# Side-chain substitutions in a minibinder against an FkbM family methyltransferase

The target was an FkbM family methyltransferase from the TACK group of archaea, and the sequence used may represent one domain of the protein. Its site combined hydrophobic helical surface with charged side chains and neighboring loops.

Target sequence: MESALTNADVFIDVGAAYGYYTLKAFRLMKDGVIIAFEPDPLTFKILEANLAINKAYNVKAINVALSDMDGEIDLGYGAKALQLDTFIQNEGLELTENSLVKIYVEGMALRVVMGGIKTLSSSKPKMVIELHPGEETVELFLKRLGFKVLKPSKYFVVAE

Starting minibinder, 63 residues: MKSLYEIIEEKNKKKIEESLKDVKRFEKRIASSSDSSDEDEKILKLLKELLKDIKDLNEEEEE

Co-folded model of the target and the binder:
Amino acid sequence: MESALTNADVFIDVGAAYGYYTLKAFRLMKDGVIIAFEPDPLTFKILEANLAINKAYNVKAINVALSDMDGEIDLGYGAKALQLDTFIQNEGLELTENSLVKIYVEGMALRVVMGGIKTLSSSKPKMVIELHPGEETVELFLKRLGFKVLKPSKYFVVAE
Amino acid sequence: MKSLYEIIEEKNKKKIEESLKDVKRFEKRIASSSDSSDEDEKILKLLKELLKDIKDLNEEEEE
Repeated sequence: MESALTNADVFIDVGAAYGYYTLKAFRLMKDGVIIAFEPDPLTFKILEANLAINKAYNVKAINVALSDMDGEIDLGYGAKALQLDTFIQNEGLELTENSLVKIYVEGMALRVVMGGIKTLSSSKPKMVIELHPGEETVELFLKRLGFKVLKPSKYFVVAE
Repeated sequence: MKSLYEIIEEKNKKKIEESLKDVKRFEKRIASSSDSSDEDEKILKLLKELLKDIKDLNEEEEE
């Protein structure tokens, strides 16, 4: 992941939590765009605080869940949901094969990639996805989109 | 009382079935849009192929 971050033009941190990978990207990427998604409002406040402490003012942190729909979803708390495709179109953002999309979400990885089906199929960014048991469908999805899928461990998928 | 292995296996199968429902719901949402673009047709074909892959995965897990 770190070599992909160093050369990335865009990094999208899906499930940014407290900002560990977001801040790593901030330190490694020279002139790239960094966008962090975290749906939990309490966790998001901690993310924002960590970004402020580290003076990461150019990071765009967004309090929504990326999903397969736009609207609202129940994650044990009410959360605003947004498709990656909707976000990309609204921002006029362009991903490339040098972009990196990290997906570390609890059991929701398939919904994230489905909501990005247009972006992912056209731009083919590098992907790092944490998978849980029973989420093998994400690998099948990425292969159908034309990604070369590697599993360096049973918990992680790398696609490009 | 179920073993740890049986609990994990049931959880995995349930997650795969949820994925099947998610893909079906997403496919229906795309199909019901009034926009019949070429891109949407390619997406629908891909989703139908994915549904078959997921069903095959469930059958393999039951062996």

The binder presented two helices. Helix 1 ran from target Pro133 and Gly134 past Thr137, Arg111 and Met114 to Asp68, while helix 2 met target Ile117, Lys118, Leu140, Phe141, Arg144 and Leu145. All structures and binding outcomes described here were computed rather than measured.

Each variant was made from, and compared with, the best design so far, called the reference. Residues below belong to the binder unless identified as the target's.

## Charged contacts and their hydrophobic neighbors

Glu49→Lys/Asp53→Gln was predicted to bind much more weakly than the starting design. Both original carboxylates had formed salt bridges with target Arg144. Replacing them with a cation and a neutral amide probably turned attraction into repulsion, although the variant could not be placed reliably on the target.

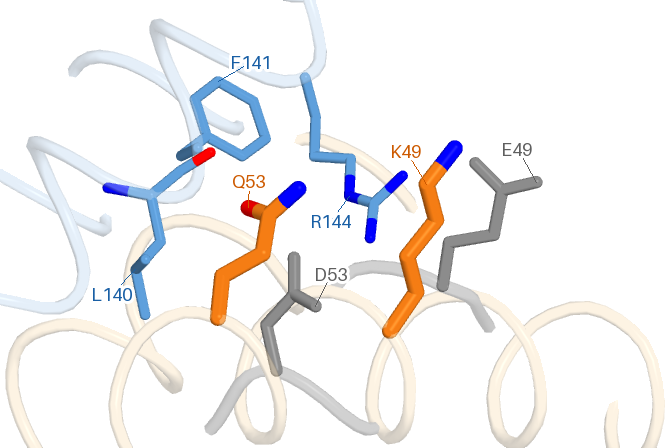
Glu49→Lys/Asp53→Gln overlaid on the reference pose near target Leu140, Phe141 and Arg144, with old side chains gray, new ones orange and target residues blue. Dashes in these pictures mark polar contacts in a single prediction; the description keeps to bonds found in a majority of the models.

Val23→Thr/Arg29→Tyr was strongly disfavored by the calculation. Val23 had rested against target Met114, and Arg29 had hydrogen-bonded to the backbone of target Asp68. No dependable model of the complex emerged, but threonine would bring a hydroxyl into a nonpolar contact, and tyrosine lacks arginine's flexible reach.

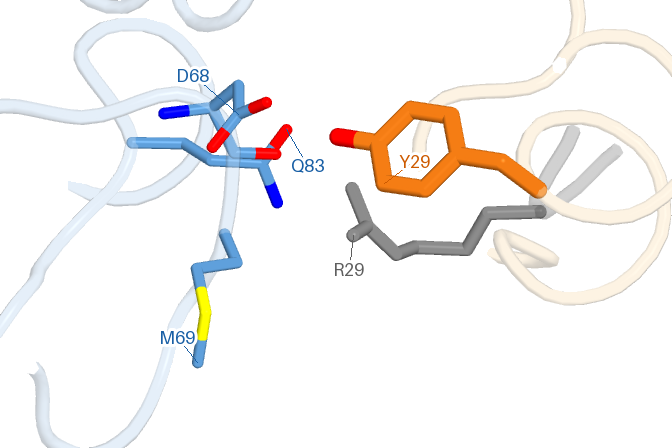
Arg29→Tyr overlaid on the reference pose beside target Asp68, Met69 and Gln83.

With Leu46→Ile/Glu49→Asp, predicted binding was improved. Leu46 had touched target Arg144 and Leu145, whereas Ile46 touched only the latter. The shorter Asp49 preserved the salt bridge to target Arg144, and Leu47 gained a contact with target Ile117. Helix 2 may therefore have fitted more closely. Both substitutions were carried forward in the new reference.

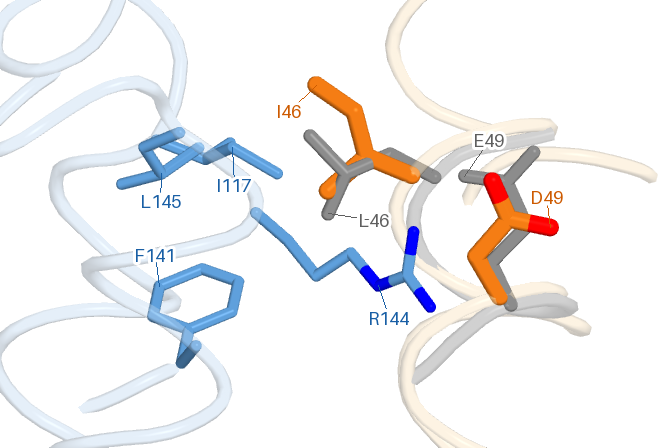
Leu46→Ile/Glu49→Asp with target Ile117, Phe141, Arg144 and Leu145.

Ile43→Asn/Leu50→Phe left predicted binding essentially unchanged and was not retained. Position 43 kept its contact with target Ile117 but lost target Lys118. Phe50 added target Leu110 and Thr137 to leucine's partners, target Leu140 and Phe141. Meanwhile Asn12 gained a hydrogen bond to the backbone of target Gly134, and Ser19 lost its own to target Thr137. Gains and losses plausibly cancelled.

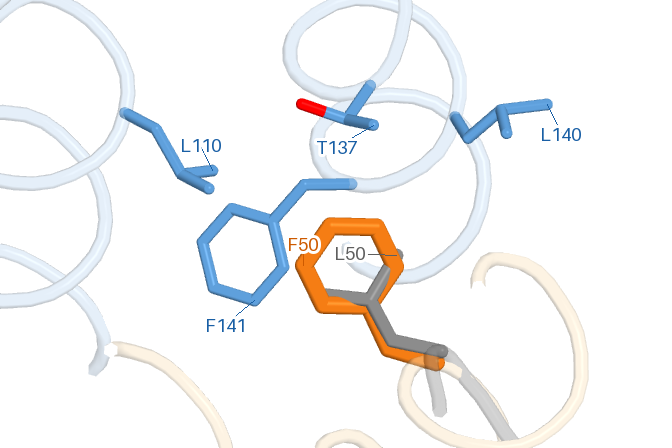
Leu50→Phe among target Leu110, Thr137, Leu140 and Phe141.

## The periphery of the interface

Asp35→Asn/Glu39→Gln made no appreciable difference to predicted binding, so the reference stood. Loop position 35 had no persistent partner in either form, and Gln39 lay against target Lys118 as glutamate had, suggesting that this contact did not require a charge. Lys15 lost contacts with target Gly107 and Glu135 without evident net cost.

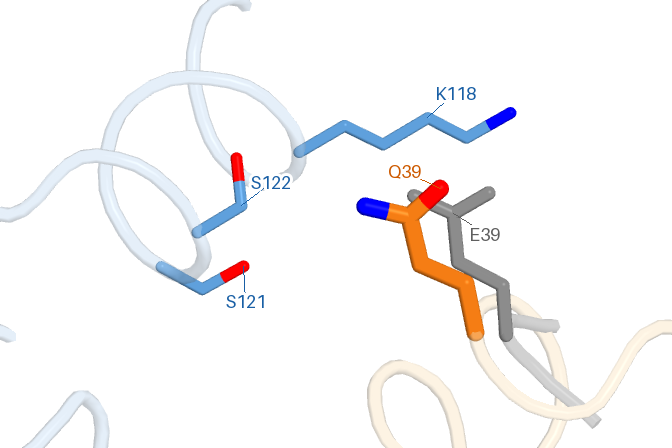
Glu39→Gln beside target Lys118, Ser121 and Ser122.

Glu9→Lys/Ser32→Ala was predicted to strengthen binding, and both substitutions entered the reference. Neither position engaged the target consistently before or after, so contacts did not explain the gain. Alanine's greater helix propensity or the binder's altered charge may have contributed.

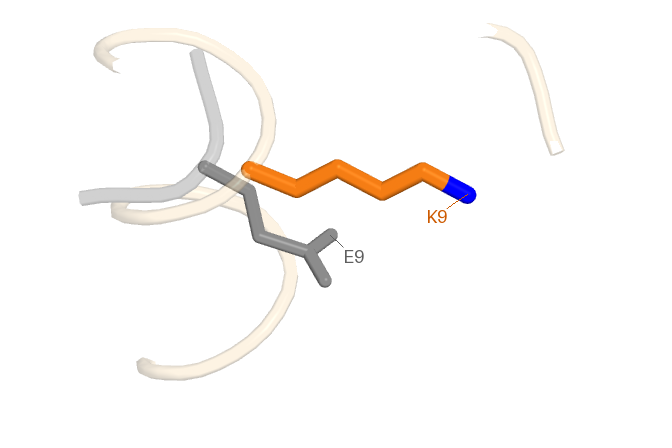
Glu9→Lys, with no target residue near enough to be shown.

## The surface around target Met114 and Phe141

Asp22→Ala/Leu50→Phe reduced predicted binding. Alanine gave up the salt bridge to target Arg111 and only grazed target Asp68 and Met114, while Lys15 and Ile16 each lost a loop contact. Phe50 again reached target Thr137, and Ser19 again lost its hydrogen bond there, suggesting that the ring competed with helix 1 for space.

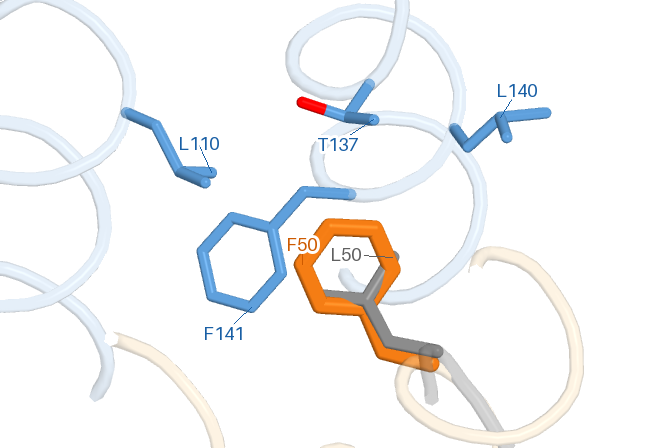
Leu50→Phe facing target Leu110, Thr137, Leu140 and Phe141.

Phe26→Leu/Glu39→Arg was predicted to diminish binding sharply. The ring of Phe26 had spanned target Asp68, Met114 and Ile117, but leucine reached only the methionine, which Val23 no longer touched. Arg39 lost the contact with target Lys118, perhaps through charge repulsion. New contacts from Asp22 and Leu50 apparently did not compensate.

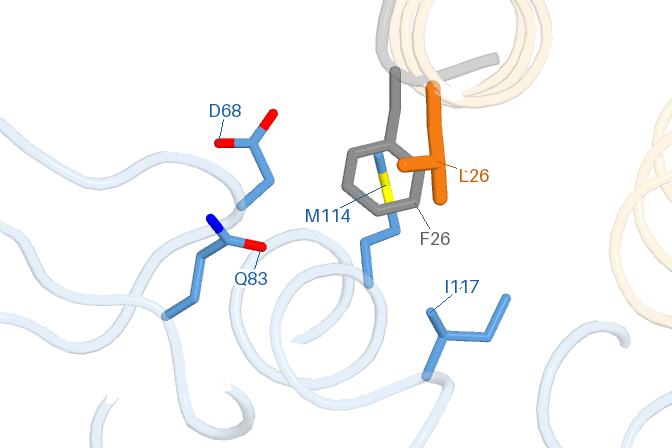
Phe26→Leu with target Asp68, Gln83, Met114 and Ile117.

The calculation was indifferent to Glu41→Lys/Asp49→Glu, which was not kept. Position 41 had no lasting target contact, and Glu49 maintained the salt bridge to target Arg144. Ile46 and Leu47 gained contacts with target Phe141 without net benefit. Either acid thus seemed adequate at position 49, hinting that the earlier gain owed more to Ile46, although no variant isolated it.

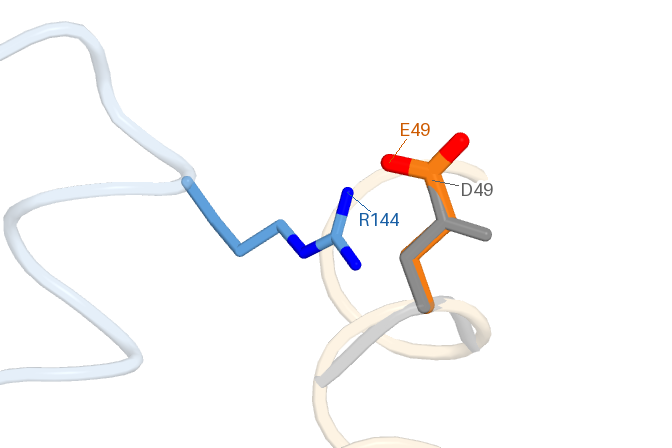
Asp49→Glu opposite target Arg144.

For Glu39→Asp/Leu47→Tyr, predicted binding was greatly reduced. Glu39 and Leu47 had lain against target Lys118 and Ile117, respectively. A bulky phenol may have fitted poorly where leucine sat, but the variant's position on the target was too uncertain to establish this.

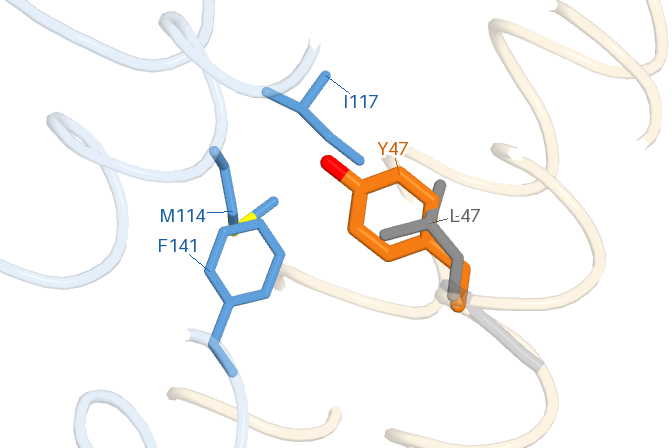
Leu47→Tyr near target Met114, Ile117 and Phe141.

The Phe26→Leu/Asp49→Gln variant was predicted to bind more weakly. Leu26 again retained only target Met114, and Val23 again lost that residue. Gln49 still touched target Arg144 but could not form a salt bridge. Arg29 gained a hydrogen bond to target Gln83, while Asp22 approached the like charge of target Asp68. Both Leu26 variants suggested a preference for the broader aromatic ring, though each carried a second substitution.

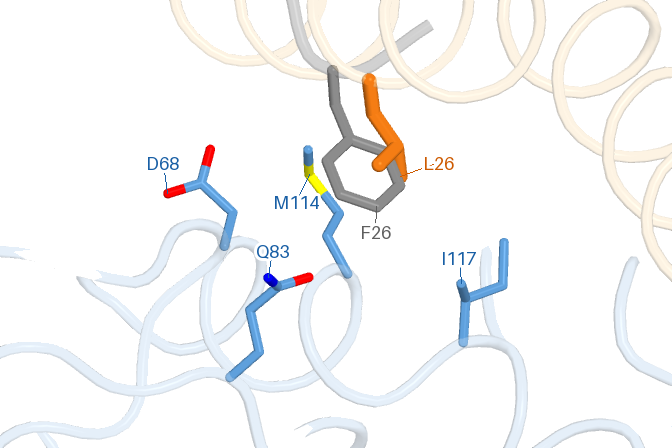
Phe26→Leu beside target Asp68, Gln83, Met114 and Ile117.

## Helix 1 and the target's loops

Asn12→Gln/Ser19→Leu was predicted to weaken binding substantially. Gln12 lost asparagine's contacts with target Pro133 and Gly134, and Leu19 touched target Thr137 without serine's hydrogen bond. The binder shifted, shedding loop contacts at Lys15 and Ile16 while helix 2 gained others at target Met114 and Ile117. The larger side chains probably prevented the close approach of helix 1.

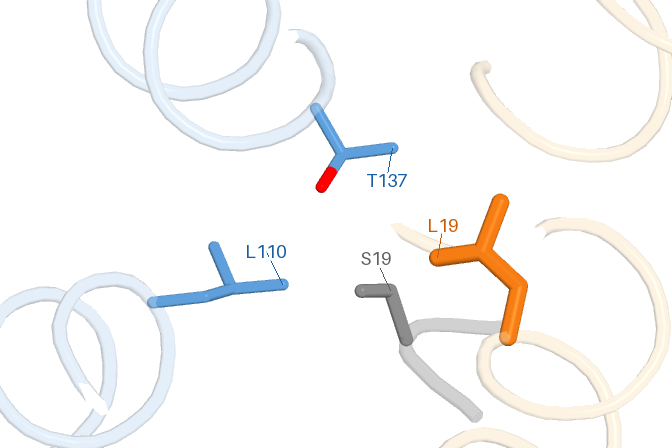
Ser19→Leu next to target Leu110 and Thr137.

The calculation heavily disfavored Val23→Lys/Arg29→Ile and yielded no trustworthy binding arrangement. Lysine would place a charge where valine had met target Met114, and isoleucine's side chain cannot hydrogen-bond to the backbone of target Asp68. Since positions 23 and 29 were only ever changed together, their contributions remained unresolved.

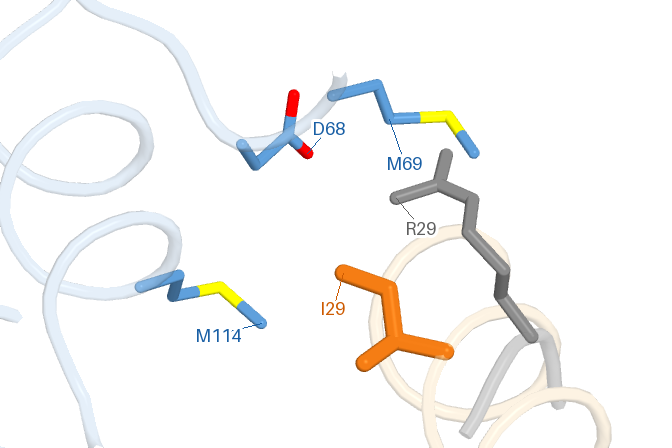
Arg29→Ile near target Asp68, Met69 and Met114.

Ile16→Tyr/Asp53→Glu markedly reduced predicted binding. Tyr16 kept the contact with target Gly134 and added a hydrogen bond to target Glu136, while Glu53 preserved the salt bridge to target Arg144. Only the contact between Asn12 and target Pro133 disappeared, which hardly explained so large a decline.

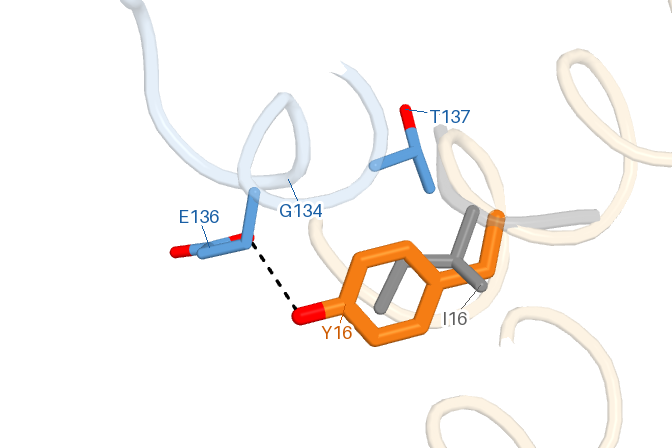
Ile16→Tyr with target Gly134, Glu136 and Thr137.

Much weaker binding was predicted for Lys15→Arg/Asp53→Tyr. Lys15 had hydrogen-bonded to the backbone of target Gly107 and lain along target Gly134 and Glu135. Arginine's wider head may have suited that space poorly, and tyrosine removed a charge partner of target Arg144. The complex could not be modelled with confidence, leaving both explanations tentative.

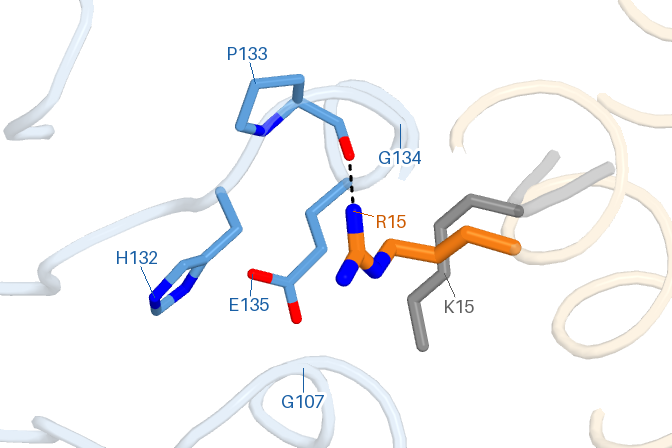
Lys15→Arg near target Gly107, Pro133, Gly134 and Glu135.

Ser19→Phe/Asp49→Glu was predicted to diminish binding severely, and the variant had no well-defined placement. Because glutamate had been tolerated at position 49, the likelier cause was Phe19, which put a large ring where a small hydroxyl had bonded to target Thr137.

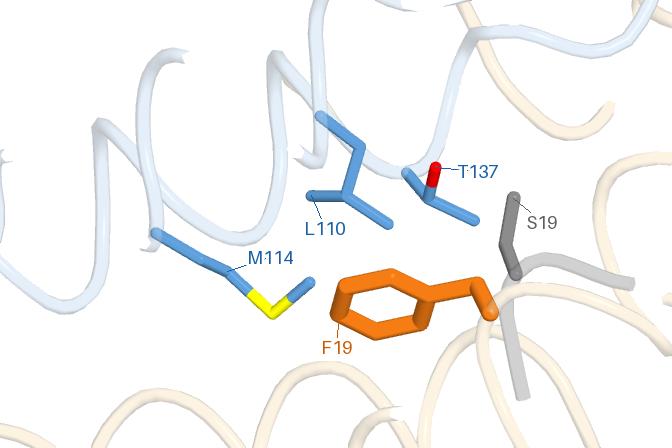
Ser19→Phe overlaid on the reference pose near target Leu110, Met114 and Thr137.

## The ends of helix 2

Ile43→Ser/Glu61→Met was predicted to boost binding and became the reference. Ser43 kept isoleucine's contact with target Ile117 but not with target Lys118. Ile46 gained target Ile117 and Phe141, and Leu47 also reached that phenylalanine, so a smaller residue may have let its neighbors settle closer. Position 61 had no stable partner in either design, although Glu61 had lain near the like-charged target Glu136 in the starting complex. Neither substitution could be credited alone.

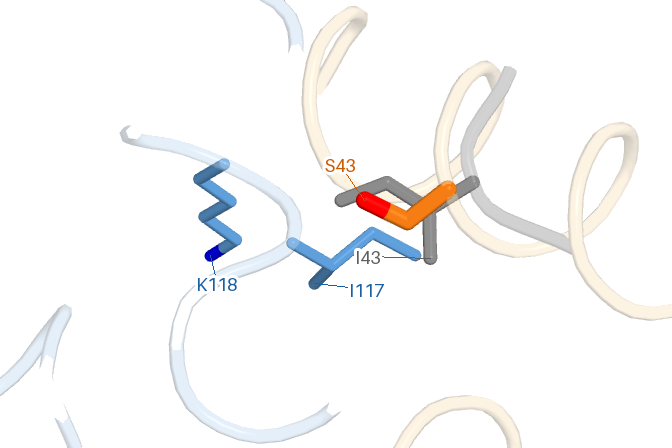
Ile43→Ser beside target Ile117 and Lys118.

Ile16→Thr/Leu57→Lys was predicted to bind far more weakly. Ile16 had covered target Gly134 and Leu57 had touched target Leu140, and neither polar replacement maintained a contact. Asn12 also lost target Pro133 and Gly134, and Ser19 its hydrogen bond to target Thr137. The two hydrophobic residues may together have secured this end of the interface.

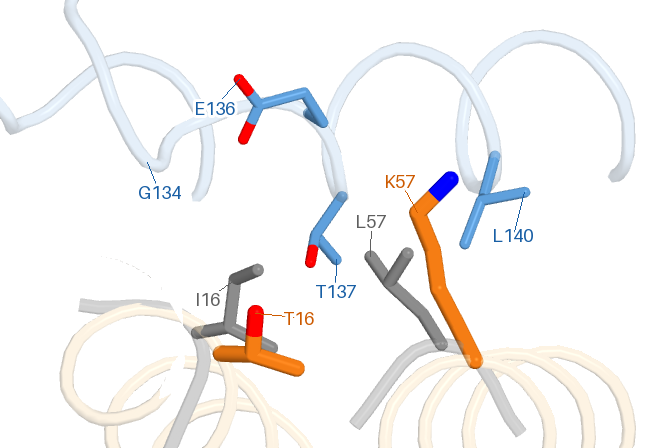
Ile16→Thr/Leu57→Lys with target Gly134, Glu136, Thr137 and Leu140.

## The interface as a whole

The best design carried Glu9→Lys/Ser32→Ala/Ile43→Ser/Leu46→Ile/Glu49→Asp/Glu61→Met. It was predicted to bind much more tightly than the starting design, with a confidently modelled interface.

Final sequence: MKSLYEIIKEKNKKKIEESLKDVKRFEKRIAASSDSSDEDEKSLKILKDLLKDIKDLNEEMEE

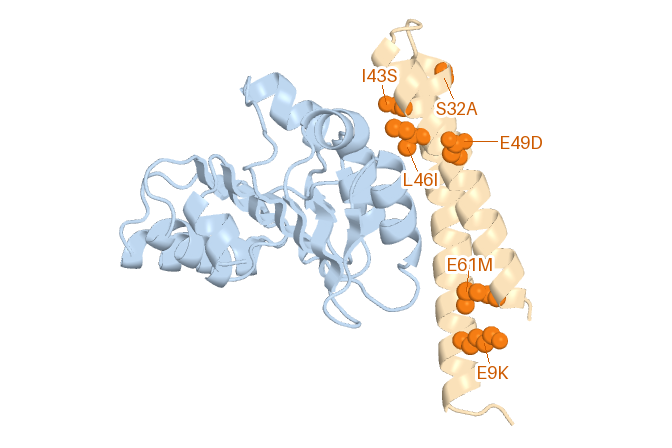
The final complex, with the target pale blue, the binder pale orange and side chains differing from the start shown as orange spheres.

On helix 1, the predictions favored keeping Asn12, Lys15 and Ile16 against the loop around target Gly134, and a small hydrogen-bonding residue at position 19 beside target Thr137. They also favored nonpolar Val23 and aromatic Phe26 over target Met114, an acid at position 22 facing target Arg111, and Arg29 reaching the backbone of target Asp68.

On helix 2, they favored aliphatic side chains at positions 46, 47, 50 and 57 across target Ile117, Leu140, Phe141 and Leu145, with acids at positions 49 and 53 beside target Arg144. Position 43 accepted a small polar residue.

The changes to avoid, as far as paired substitutions could show, were added bulk at positions 16, 19 or 47, polar replacements at 16, 23 or 57, loss of the ring at 26, and removal of the acids facing the target's arginines. Predicted gains came with modest repacking of helix 2 and changes outside the direct contacts, while the salt bridges were preserved.